The target is a TfoX/Sxy family protein from an Omnitrophica bacterium.

Target sequence: MTHKIRNLGPVSMEWLNAVGVFTLDDLKRQGAVKVYQKTKDKRFNVSLNLLYAMEAAVRNIDWRALPLAVKQELKDKVQ

Starting antibody Fv, numbered sequentially along each chain: VH: EVQLVQSGAEVKKPGESLKISCKGSGYTFTDDNIGWVRQMPGKGLEWMGIIFLRNDIIRYSPSFQGQVTISADKSISTAYLQWSSLKASDTAMYYCAREDEYIFAFDFWGQGTLVTVSS VL: DIVMTQSPDSLAVSLGERATINCKSSQSLLDPDGAIYLLAWYQQKPGQPPKLLIYWASTRASGVPDRFSGSGSGTDFTLTISSLQAEDVAVYYCQQSVELPLTFGQGTKVEIK

The two are predicted to dock like this:
Amino acid sequence: MTHKIRNLGPVSMEWLNAVGVFTLDDLKRQGAVKVYQKTKDKRFNVSLNLLYAMEAAVRNIDWRALPLAVKQELKDKVQ
Amino acid sequence: EVQLVQSGAEVKKPGESLKISCKGSGYTFTDDNIGWVRQMPGKGLEWMGIIFLRNDIIRYSPSFQGQVTISADKSISTAYLQWSSLKASDTAMYYCAREDEYIFAFDFWGQGTLVTVSS
Amino acid sequence: DIVMTQSPDSLAVSLGERATINCKSSQSLLDPDGAIYLLAWYQQKPGQPPKLLIYWASTRASGVPDRFSGSGSGTDFTLTISSLQAEDVAVYYCQQSVELPLTFGQGTKVEIK
């Protein structure tokens, strides 16, 4: 693994790599919602925390600091 | 070695303002977070809030939102907790603690600042 | 908010015997990777600040004696002191760091029987 993305550990990066996301720029291009859906479609054992972690990474913030309104918007988009 | 040194004990009256400090040393101050924890006499630990120093983002416990202000001065590696108007119920020990951004736990704690608020 | 509930509230144990403290969370404490539990244990002796004992549910912090161990998964976690020493008299707190607000358990006081 040559690239690190904030909030994401080795397991998440394996999942992202499996769906064609290797760098932060790749994640920004596709967006957190689309990448999340791809990982779920691959039947990885993902949670909403992964969705929040990816969006927070795009914003360069700790996933725990993501605003509640943003979390709700993301949640609505993946339902 | 990592140290967090807090300002000294305070004796105040209701309605007075107060700003207490927490100075970090022995690490890159902006790499990690600073949390504030209240402990009322004889009681448990209560998380008050945290400052994410990499982005200057501040988040409060709902119980403390609007009651205190968390801030920092990165140029002197110091975090602050302040009240605009103290109440007797603010009497407590106040700790700052570093949250390591890899382990996500408070691995170093300040010695505490005892704040006593009485008429 | 994630509620952290410890049991028992207090515990009296004979020197050299095992002390067991339980901590239950109202939600999963898994990190975004799904690999580790963001659960910490702290020891607070009278008149002292808290001290980190365990992070990631089971990893001992630097300088913490081997008699302290953490275990658990999901929402159920345990701190074990395998052979209680006199200097282990303290209040012990669990704490989750997976979401804000960060929350502590109510504490468990450990005493010598």
């Amino acid at each position: 693994m040559t690239h690190k993305i904030r909030n994401l550990g080795p397991v998440s990066m394996e999942w992202l790599n499996a769906v064609g996301v290797f760098t932060l720029d790749d994640l920004k291009r596709q967006g957190a919602v689309k990448v999340y859906q791809k990982t779920k479609d691959k039947r990885f054992n993902v949670s909403l925390n992964l969705l929040y972690a990816m969006e927070a990474a795009v914003r360069n913030i700790d996933w725990r600091a993501l605003p509640l309104a943003v979390k709700q918007e993301l949640k609505d988009k993946v339902q | 070695e990592v140290q967090l040194v807090q300002s000294g004990a305070e004796v105040k009256k209701p309605g007075e303002s107060l700003k207490i400090s927490c100075k970090g040393s022995g690490y890159t101050f902006t790499d990690d977070n600073i949390g504030w924890v209240r402990q009322m006499p004889g009681k448990g630990l209560e998380w008050m809030g945290i400052i994410f120093l990499r982005n200057d983002i501040i988040r409060y416990s709902p119980s403390f939102q609007g009651q205190v202000t968390i801030s920092a001065d990165k140029s002197i590696s110091t975090a602050y907790l302040q009240w605009s108007s103290l109440k007797a119920s603010d009497t407590a020990m106040y700790y700052c603690a570093r949250e390591d951004e890899y382990i996500f736990a408070f691995d170093f704690w300040g010695q505490g600042t005892l704040v006593t608020v009485s008429s | 908010d994630i509620v952290m509930t410890q049991s028992p509230d207090s515990l009296a144990v004979s020197l050299g015997e095992r002390a067991t403290i339980n901590c239950k969370s109202s939600q999963s404490l898994l990190d975004p990777d799904g690999a580790i539990y963001l659960l910490a244990w702290y020891q607070q002796k009278p008149g002292q600040p808290p001290k980190l004992l365990i992070y990631w549910a089971s990893t001992r912090a630097s300088g913490v004696p081997d008699r302290f161990s953490g275990s658990g998964s999901g929402t159920d976690f345990t701190l074990t002191i395998s052979s209680l020493q006199a200097e282990d008299v303290a209040v012990y707190y669990c704490q989750q760091s997976v979401e804000l607000p960060l929350t502590f358990g109510q504490g468990t006081k450990v005493e010598i029987k």

All structures and binding outcomes here are computed predictions, and none has been checked by experiment.

## Mutant 1

Versus the starting design, our first reference, heavy-chain E101W + light-chain L100D is predicted to bind far worse. Heavy-chain Glu101 forms a salt bridge with target Arg6, while tryptophan only rests against it. Light-chain Leu100 lies against target Arg64, and the aspartate finds no lasting partner despite its complementary charge. Either loss could matter. Swaps carry forward only when a mutant improves on the reference, so both are dropped.

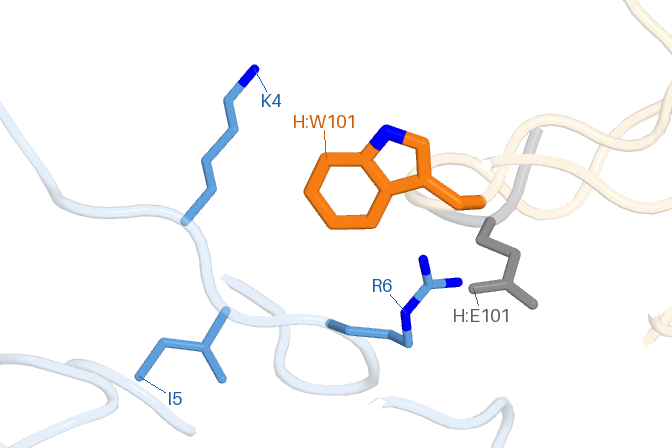
Heavy-chain E101W near target Arg6, with the old binder overlaid on the new pose: old side chain gray, new one orange, target residues blue. Throughout, dashed lines are the polar contacts of just the one model drawn; the text goes by what most predictions agree on, which may be fewer bonds.

## Mutant 2

Modelling light-chain L38E + L102A suggests poorer binding to the target. Light-chain Leu38 sits against target Trp63, and glutamate, a poor match for that ring's greasy face, gives up the contact. Shrinking light-chain Leu102 also removes a faint touch on target Arg64.

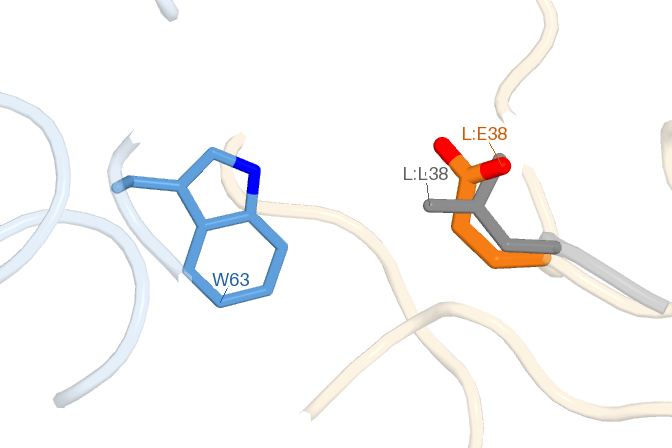
Light-chain L38E beside target Trp63.

## Mutant 3

As I read the prediction, light-chain V98D + E99Y is a non-event for binding. The backbone hydrogen bond from light-chain Val98 to target Trp63 goes, while light-chain Pro32 picks up target Asn49. Both new side chains only graze the target, which may be why they are tolerated.

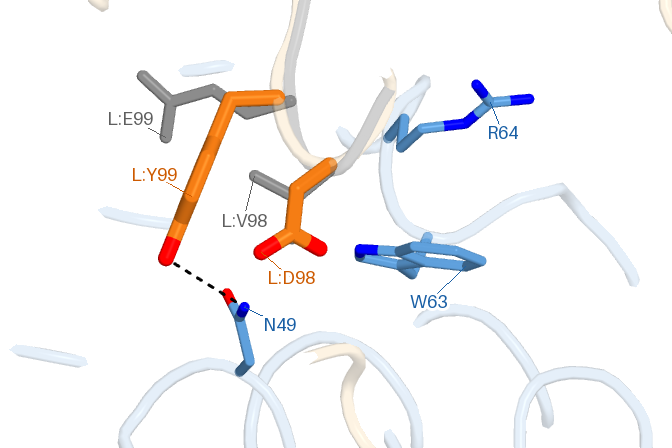
Light-chain V98D + E99Y with target Asn49, Trp63 and Arg64.

## Mutant 4

Heavy-chain R59W + F104D, compared with the reference, is predicted to reduce affinity. Heavy-chain Arg59 hydrogen-bonds to the backbone of target Ala65, whereas tryptophan holds no steady contact. Heavy-chain Phe104 covers target Trp63 and Arg64. Aspartate trades that packing for a salt bridge to Arg64, but also brings negative charge close to target Asp62, probably a poor exchange.

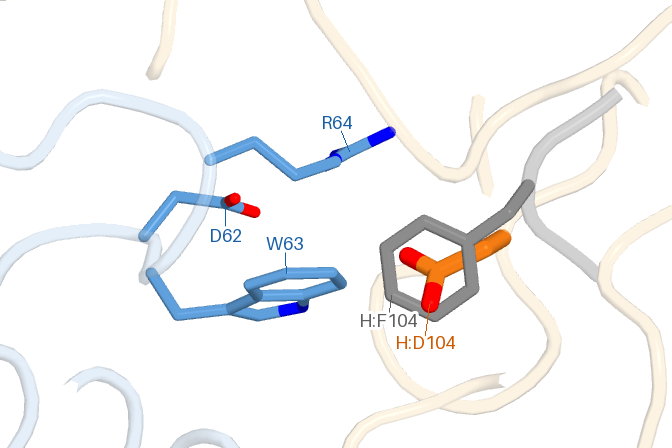
Heavy-chain F104D with target Asp62, Trp63 and Arg64.

## Mutant 5

For heavy-chain D100H + F104Y against the reference, the computed verdict is better binding. Tyrosine keeps an aromatic ring on target Trp63 and Arg64, and heavy-chain position 100 has no stable contact before or after. Elsewhere, light-chain Leu30 and Pro32 engage target Asn49, and heavy-chain Glu101 no longer sits near the like charge of target Asp62. The benefit may be indirect, and neither swap can claim it alone. This mutant becomes the reference.

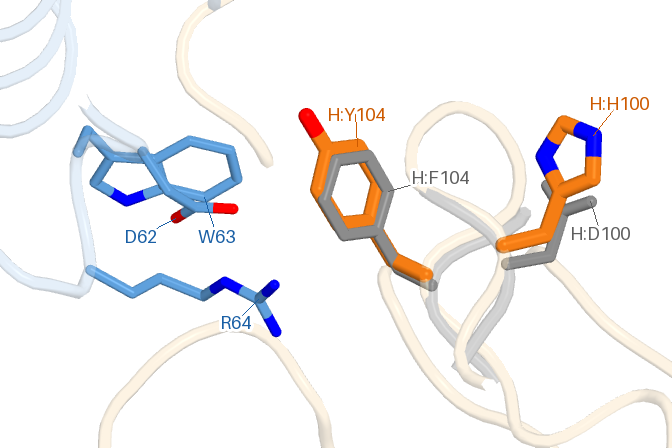
Heavy-chain D100H + F104Y with target Asp62, Trp63 and Arg64.

## Mutant 6

Versus the new reference, heavy-chain F52A + light-chain P32I is expected to bind far worse. No reliable bound structure emerges, so only the old contacts offer clues. Heavy-chain Phe52 lies against target Asp62 and Ala65, and light-chain Pro32 against target Asn49, Ala53 and Trp63. Alanine removes a broad packing surface, and replacing proline may loosen its loop.

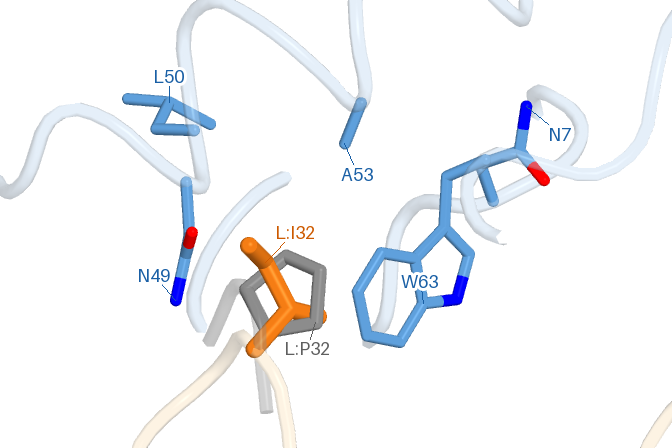
Light-chain P32I with target Asn49, Ala53 and Trp63.

## Mutant 7

Modelling heavy-chain N55E + light-chain A35S suggests better binding to the target. Heavy-chain Asn55 hydrogen-bonds to target Arg6 and the backbone of target Asn60. Glutamate makes a salt bridge with Arg6, bonds instead to the backbone of target Asp62, and stays against target Ile61.

Light-chain position 35 only brushes target Val11 either way. The new charge pair is therefore the likelier explanation, though the swaps are not tested separately. Both join the reference.

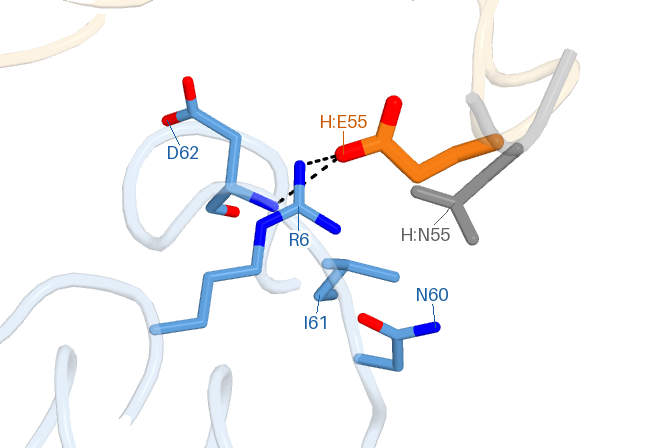
Heavy-chain N55E with target Arg6, Asn60, Ile61 and Asp62.

## Mutant 8

By my reading, heavy-chain N33G + light-chain D33Q is a large predicted loss for binding. Light-chain Asp33 hydrogen-bonds to the backbone of target Gly9, Val11 and Ser12, and to the Ser12 side chain. This is the start of a helix, where exposed backbone NH groups welcome a negative charge. The longer, neutral glutamine replaces that network with a backbone-to-backbone bond to Ser12. The glycine, meanwhile, gives up glancing contacts with target Asp62 and Arg64.

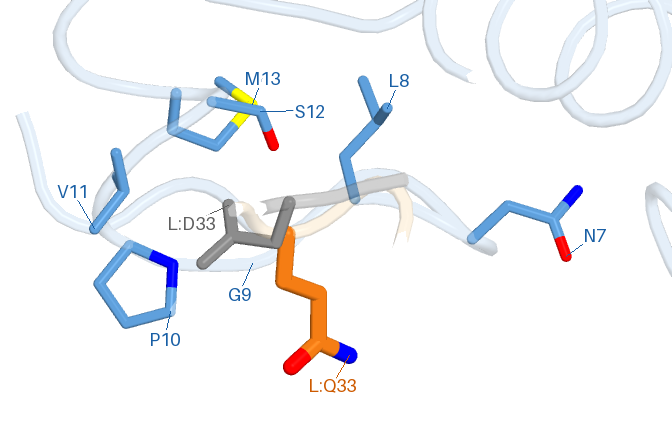
Light-chain D33Q beside the target stretch from Asn7 to Met13.

## Mutant 9

Heavy-chain Y104W + light-chain E99D, compared with the reference, is predicted to preserve affinity. Tryptophan covers target Trp63 and Arg64 as tyrosine does, and extends to target Asp62. The aspartate forms a salt bridge with target Lys71, where glutamate only skims Arg64. The added contacts bring no clear gain, so the reference stays.

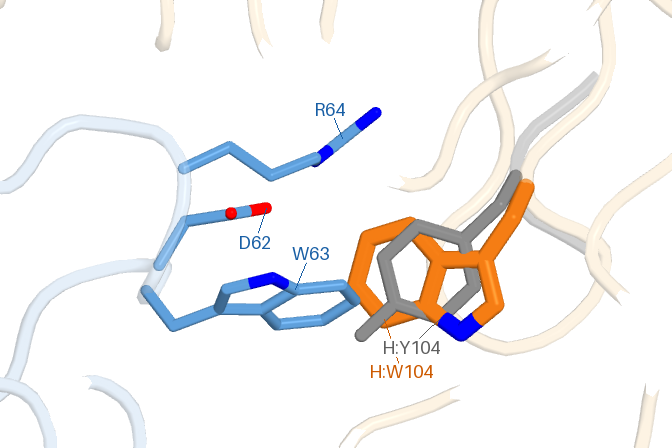
Heavy-chain Y104W with target Asp62, Trp63 and Arg64.

## Mutant 10

For heavy-chain Y104K + light-chain D33N against the reference, the computed verdict is weaker binding. Lysine still lies along target Trp63 and Arg64 and pairs with target Asp62, but its positive charge ends up beside Arg64. Asparagine keeps the bonds to target Val11 and Ser12 while losing the one to Gly9, along with the charge that suits a helix start. Both swaps could contribute.

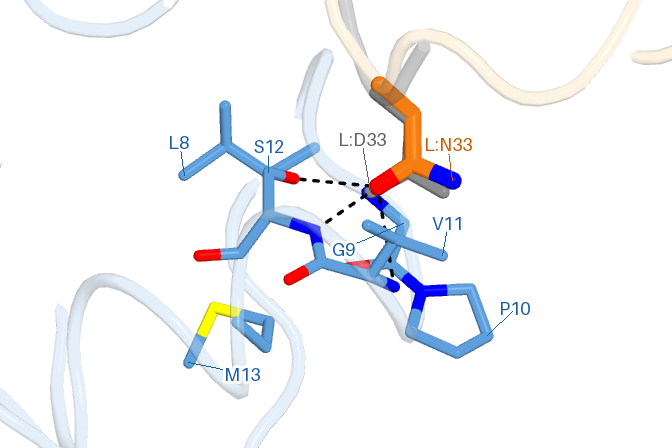
Light-chain D33N with target Gly9, Val11 and Ser12.

## Mutant 11

Versus the reference, heavy-chain I57L + R59Y is predicted to bind worse. Heavy-chain Ile57 fits against target Ile61 and Ala65, which the differently branched leucine hardly reaches. Tyrosine retains arginine's hydrogen bond to the Ala65 backbone and adds packing there. The looser fit of leucine is a plausible cause, although losing arginine's charge could also count.

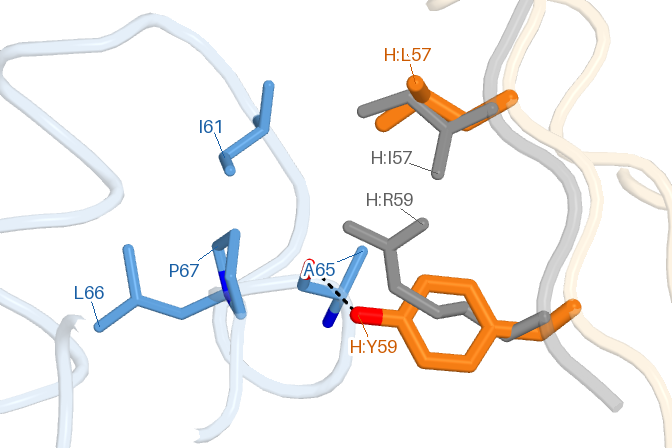
Heavy-chain I57L + R59Y with target Ile61, Ala65, Leu66 and Pro67.

## Mutant 12

Modelling heavy-chain F52M + light-chain E99K suggests much poorer binding. Methionine meets target Asp62 and Ala65 just as phenylalanine does, and lysine, like glutamate, only grazes target Arg64. Light-chain Val98 loses its backbone bond to target Trp63, but that also happens in mutants that fare well. The contacts don't explain a drop this large.

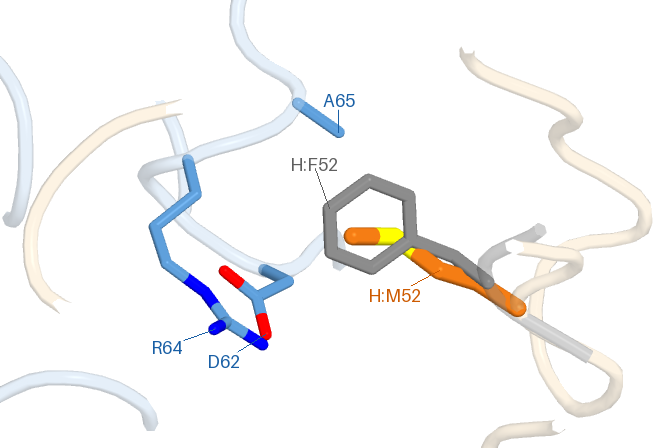
Heavy-chain F52M with target Asp62, Arg64 and Ala65.

## Mutant 13

As I read the prediction, heavy-chain E99R + Y104I is a major loss for binding. The antibody cannot be placed on the target with confidence. In the reference, heavy-chain Glu99 forms a salt bridge with target Arg64, while heavy-chain Tyr104 lies against that arginine and target Trp63. Reversing the charge and removing the ring together probably dismantles the site that receives Arg64.

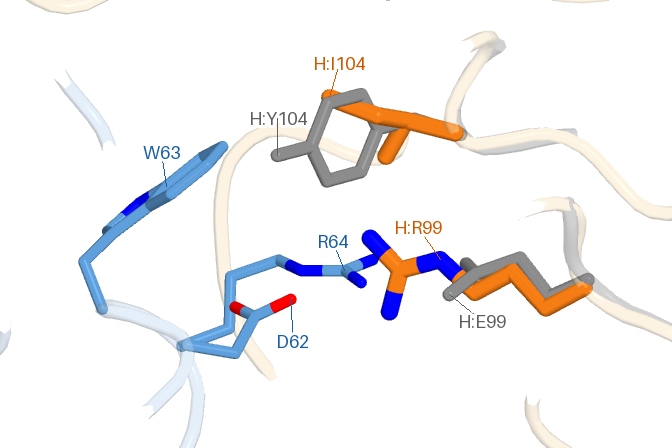
Heavy-chain E99R + Y104I overlaid on the reference pose, with target Asp62, Trp63 and Arg64.

## Mutant 14

Heavy-chain F52L + E55D, compared with the reference, is predicted to lower affinity. Leucine keeps phenylalanine's contact with target Asp62 but lets go of target Ala65. Aspartate preserves the salt bridge to target Arg6, without glutamate's packing on target Ile61 or its bond to the Asp62 backbone. With two smaller side chains, this loop seems to fit less closely.

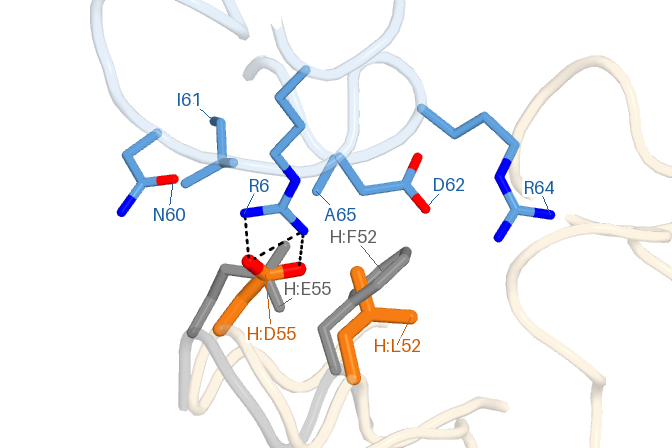
Heavy-chain F52L + E55D with target Arg6, Ile61, Asp62 and Ala65.

## Mutant 15

For heavy-chain Y104W + light-chain E99A against the reference, the computed verdict is worse binding. Contacts hardly change: the ring stays on target Trp63 and Arg64, and alanine brushes Arg64 as glutamate does. Mutant 9 differs only in having aspartate at light-chain position 99, and it holds level. Alongside this tryptophan, then, aspartate is favored over alanine, perhaps for its salt bridge to target Lys71.

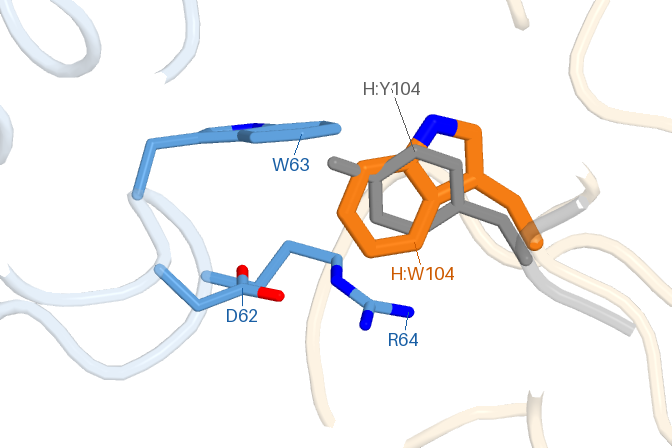
Heavy-chain Y104W beside target Asp62, Trp63 and Arg64.

## Mutant 16

Versus the reference, heavy-chain E55D + light-chain E99Q is expected to bind about equally well. This time aspartate keeps glutamate's contacts with target Arg6, Ile61 and Asp62. Glutamine drops a marginal touch on target Arg64, and some packing on target Trp63 gives way to a hydrogen bond from heavy-chain Tyr104. Since E55D can be tolerated, suspicion in mutant 14 shifts toward F52L or the pairing. The reference is unchanged.

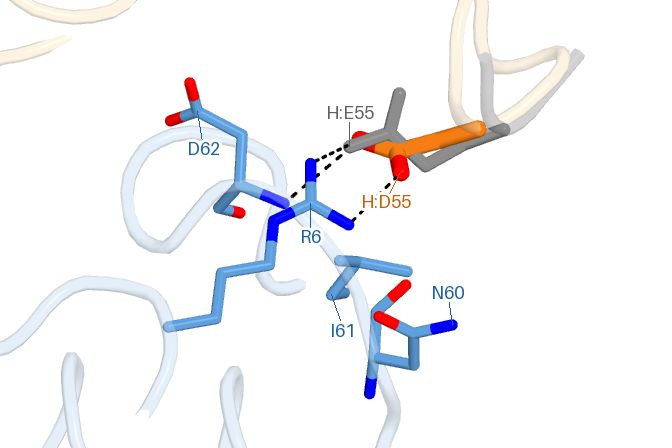
Heavy-chain E55D with target Arg6, Asn60, Ile61 and Asp62.

## Mutant 17

Modelling light-chain S97I + V98R suggests far poorer binding. Isoleucine keeps serine's backbone bond to target Arg64. Arginine exchanges valine's backbone bond to target Trp63 for packing there and a hydrogen bond to target Asn49, while heavy-chain Tyr104 loses its packing on Trp63. The extra bulk may disturb the neighboring loops, though the contacts only partly account for the size of the loss.

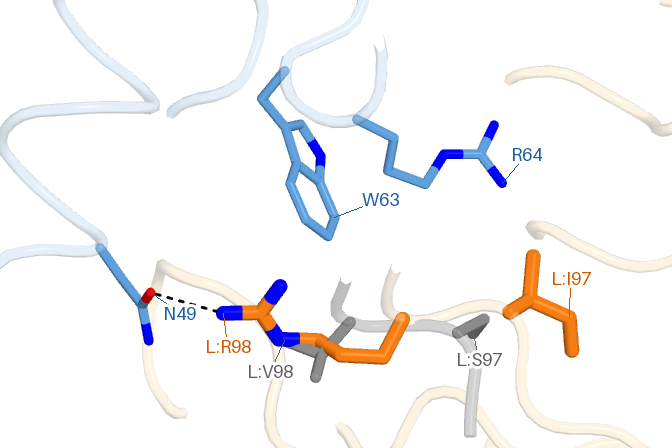
Light-chain S97I + V98R with target Asn49, Trp63 and Arg64.

## Mutant 18

By my reading, light-chain D33N + S97R is a steep predicted loss for binding, with no trustworthy complex to inspect. Asparagine removes the charge at the target's helix start, and arginine puts a bulky positive group where serine's backbone bonds to target Arg64. D33N accompanies a milder loss in mutant 10, which hints that S97R adds damage, although the partner swaps differ.

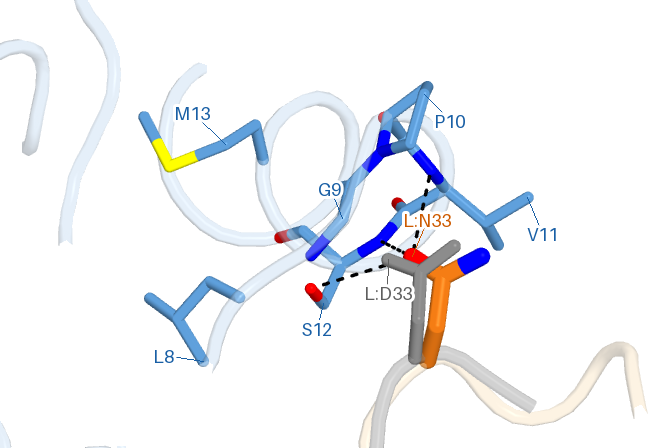
Light-chain D33N beside the target stretch from Leu8 to Met13.

## What the predictions favor

The best design is mutant 7, which carries heavy-chain N55E + D100H + F104Y and light-chain A35S. It is predicted to bind far better than the starting antibody, with a confidently modelled interface.

Final sequence: VH: EVQLVQSGAEVKKPGESLKISCKGSGYTFTDDNIGWVRQMPGKGLEWMGIIFLREDIIRYSPSFQGQVTISADKSISTAYLQWSSLKASDTAMYYCAREHEYIYAFDFWGQGTLVTVSS VL: DIVMTQSPDSLAVSLGERATINCKSSQSLLDPDGSIYLLAWYQQKPGQPPKLLIYWASTRASGVPDRFSGSGSGTDFTLTISSLQAEDVAVYYCQQSVELPLTFGQGTKVEIK

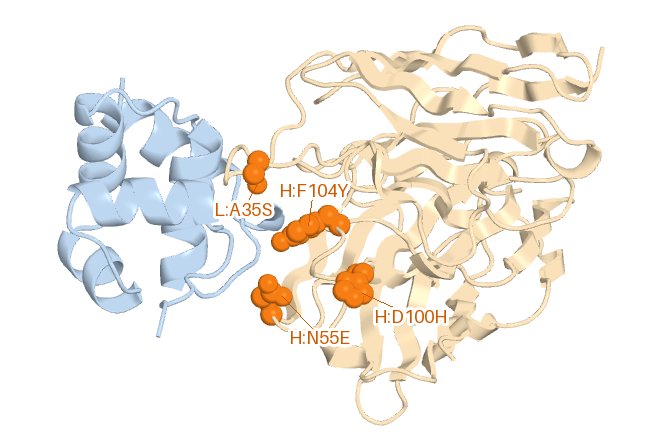
The whole final complex, with the target pale blue, the binder pale orange and side chains that differ from the start as orange spheres.

Because the swaps come in pairs, most lessons about single positions are inferences. The interface centers on target Trp63 and Arg64. Here the predictions favor an aromatic ring at heavy-chain position 104, tyrosine in the best design, with heavy-chain Glu99 supplying the countercharge and light-chain Pro32, Leu38 and Leu100 providing nonpolar packing. Light-chain Ser97 and Val98 bond through their backbones, and modest side chains seem to suit both positions.

On either side, the predictions favor acids: light-chain Asp33 at the helix start around target Gly9 to Ser12, and glutamate, or possibly aspartate, at heavy-chain position 55 facing target Arg6. Heavy-chain Phe52, Ile57 and Arg59 complete the fit along target Ile61 to Ala65 with a flat ring, a branched nonpolar side chain and a hydrogen-bond donor.

The changes to avoid are those that accompany weaker predicted binding. On the heavy chain, that means a non-aromatic residue at 52 or 104, or a positive charge at 99. On the light chain, it means a neutral amide at 33, an acid in place of Leu38 or Leu100, or a bulky side chain at 97.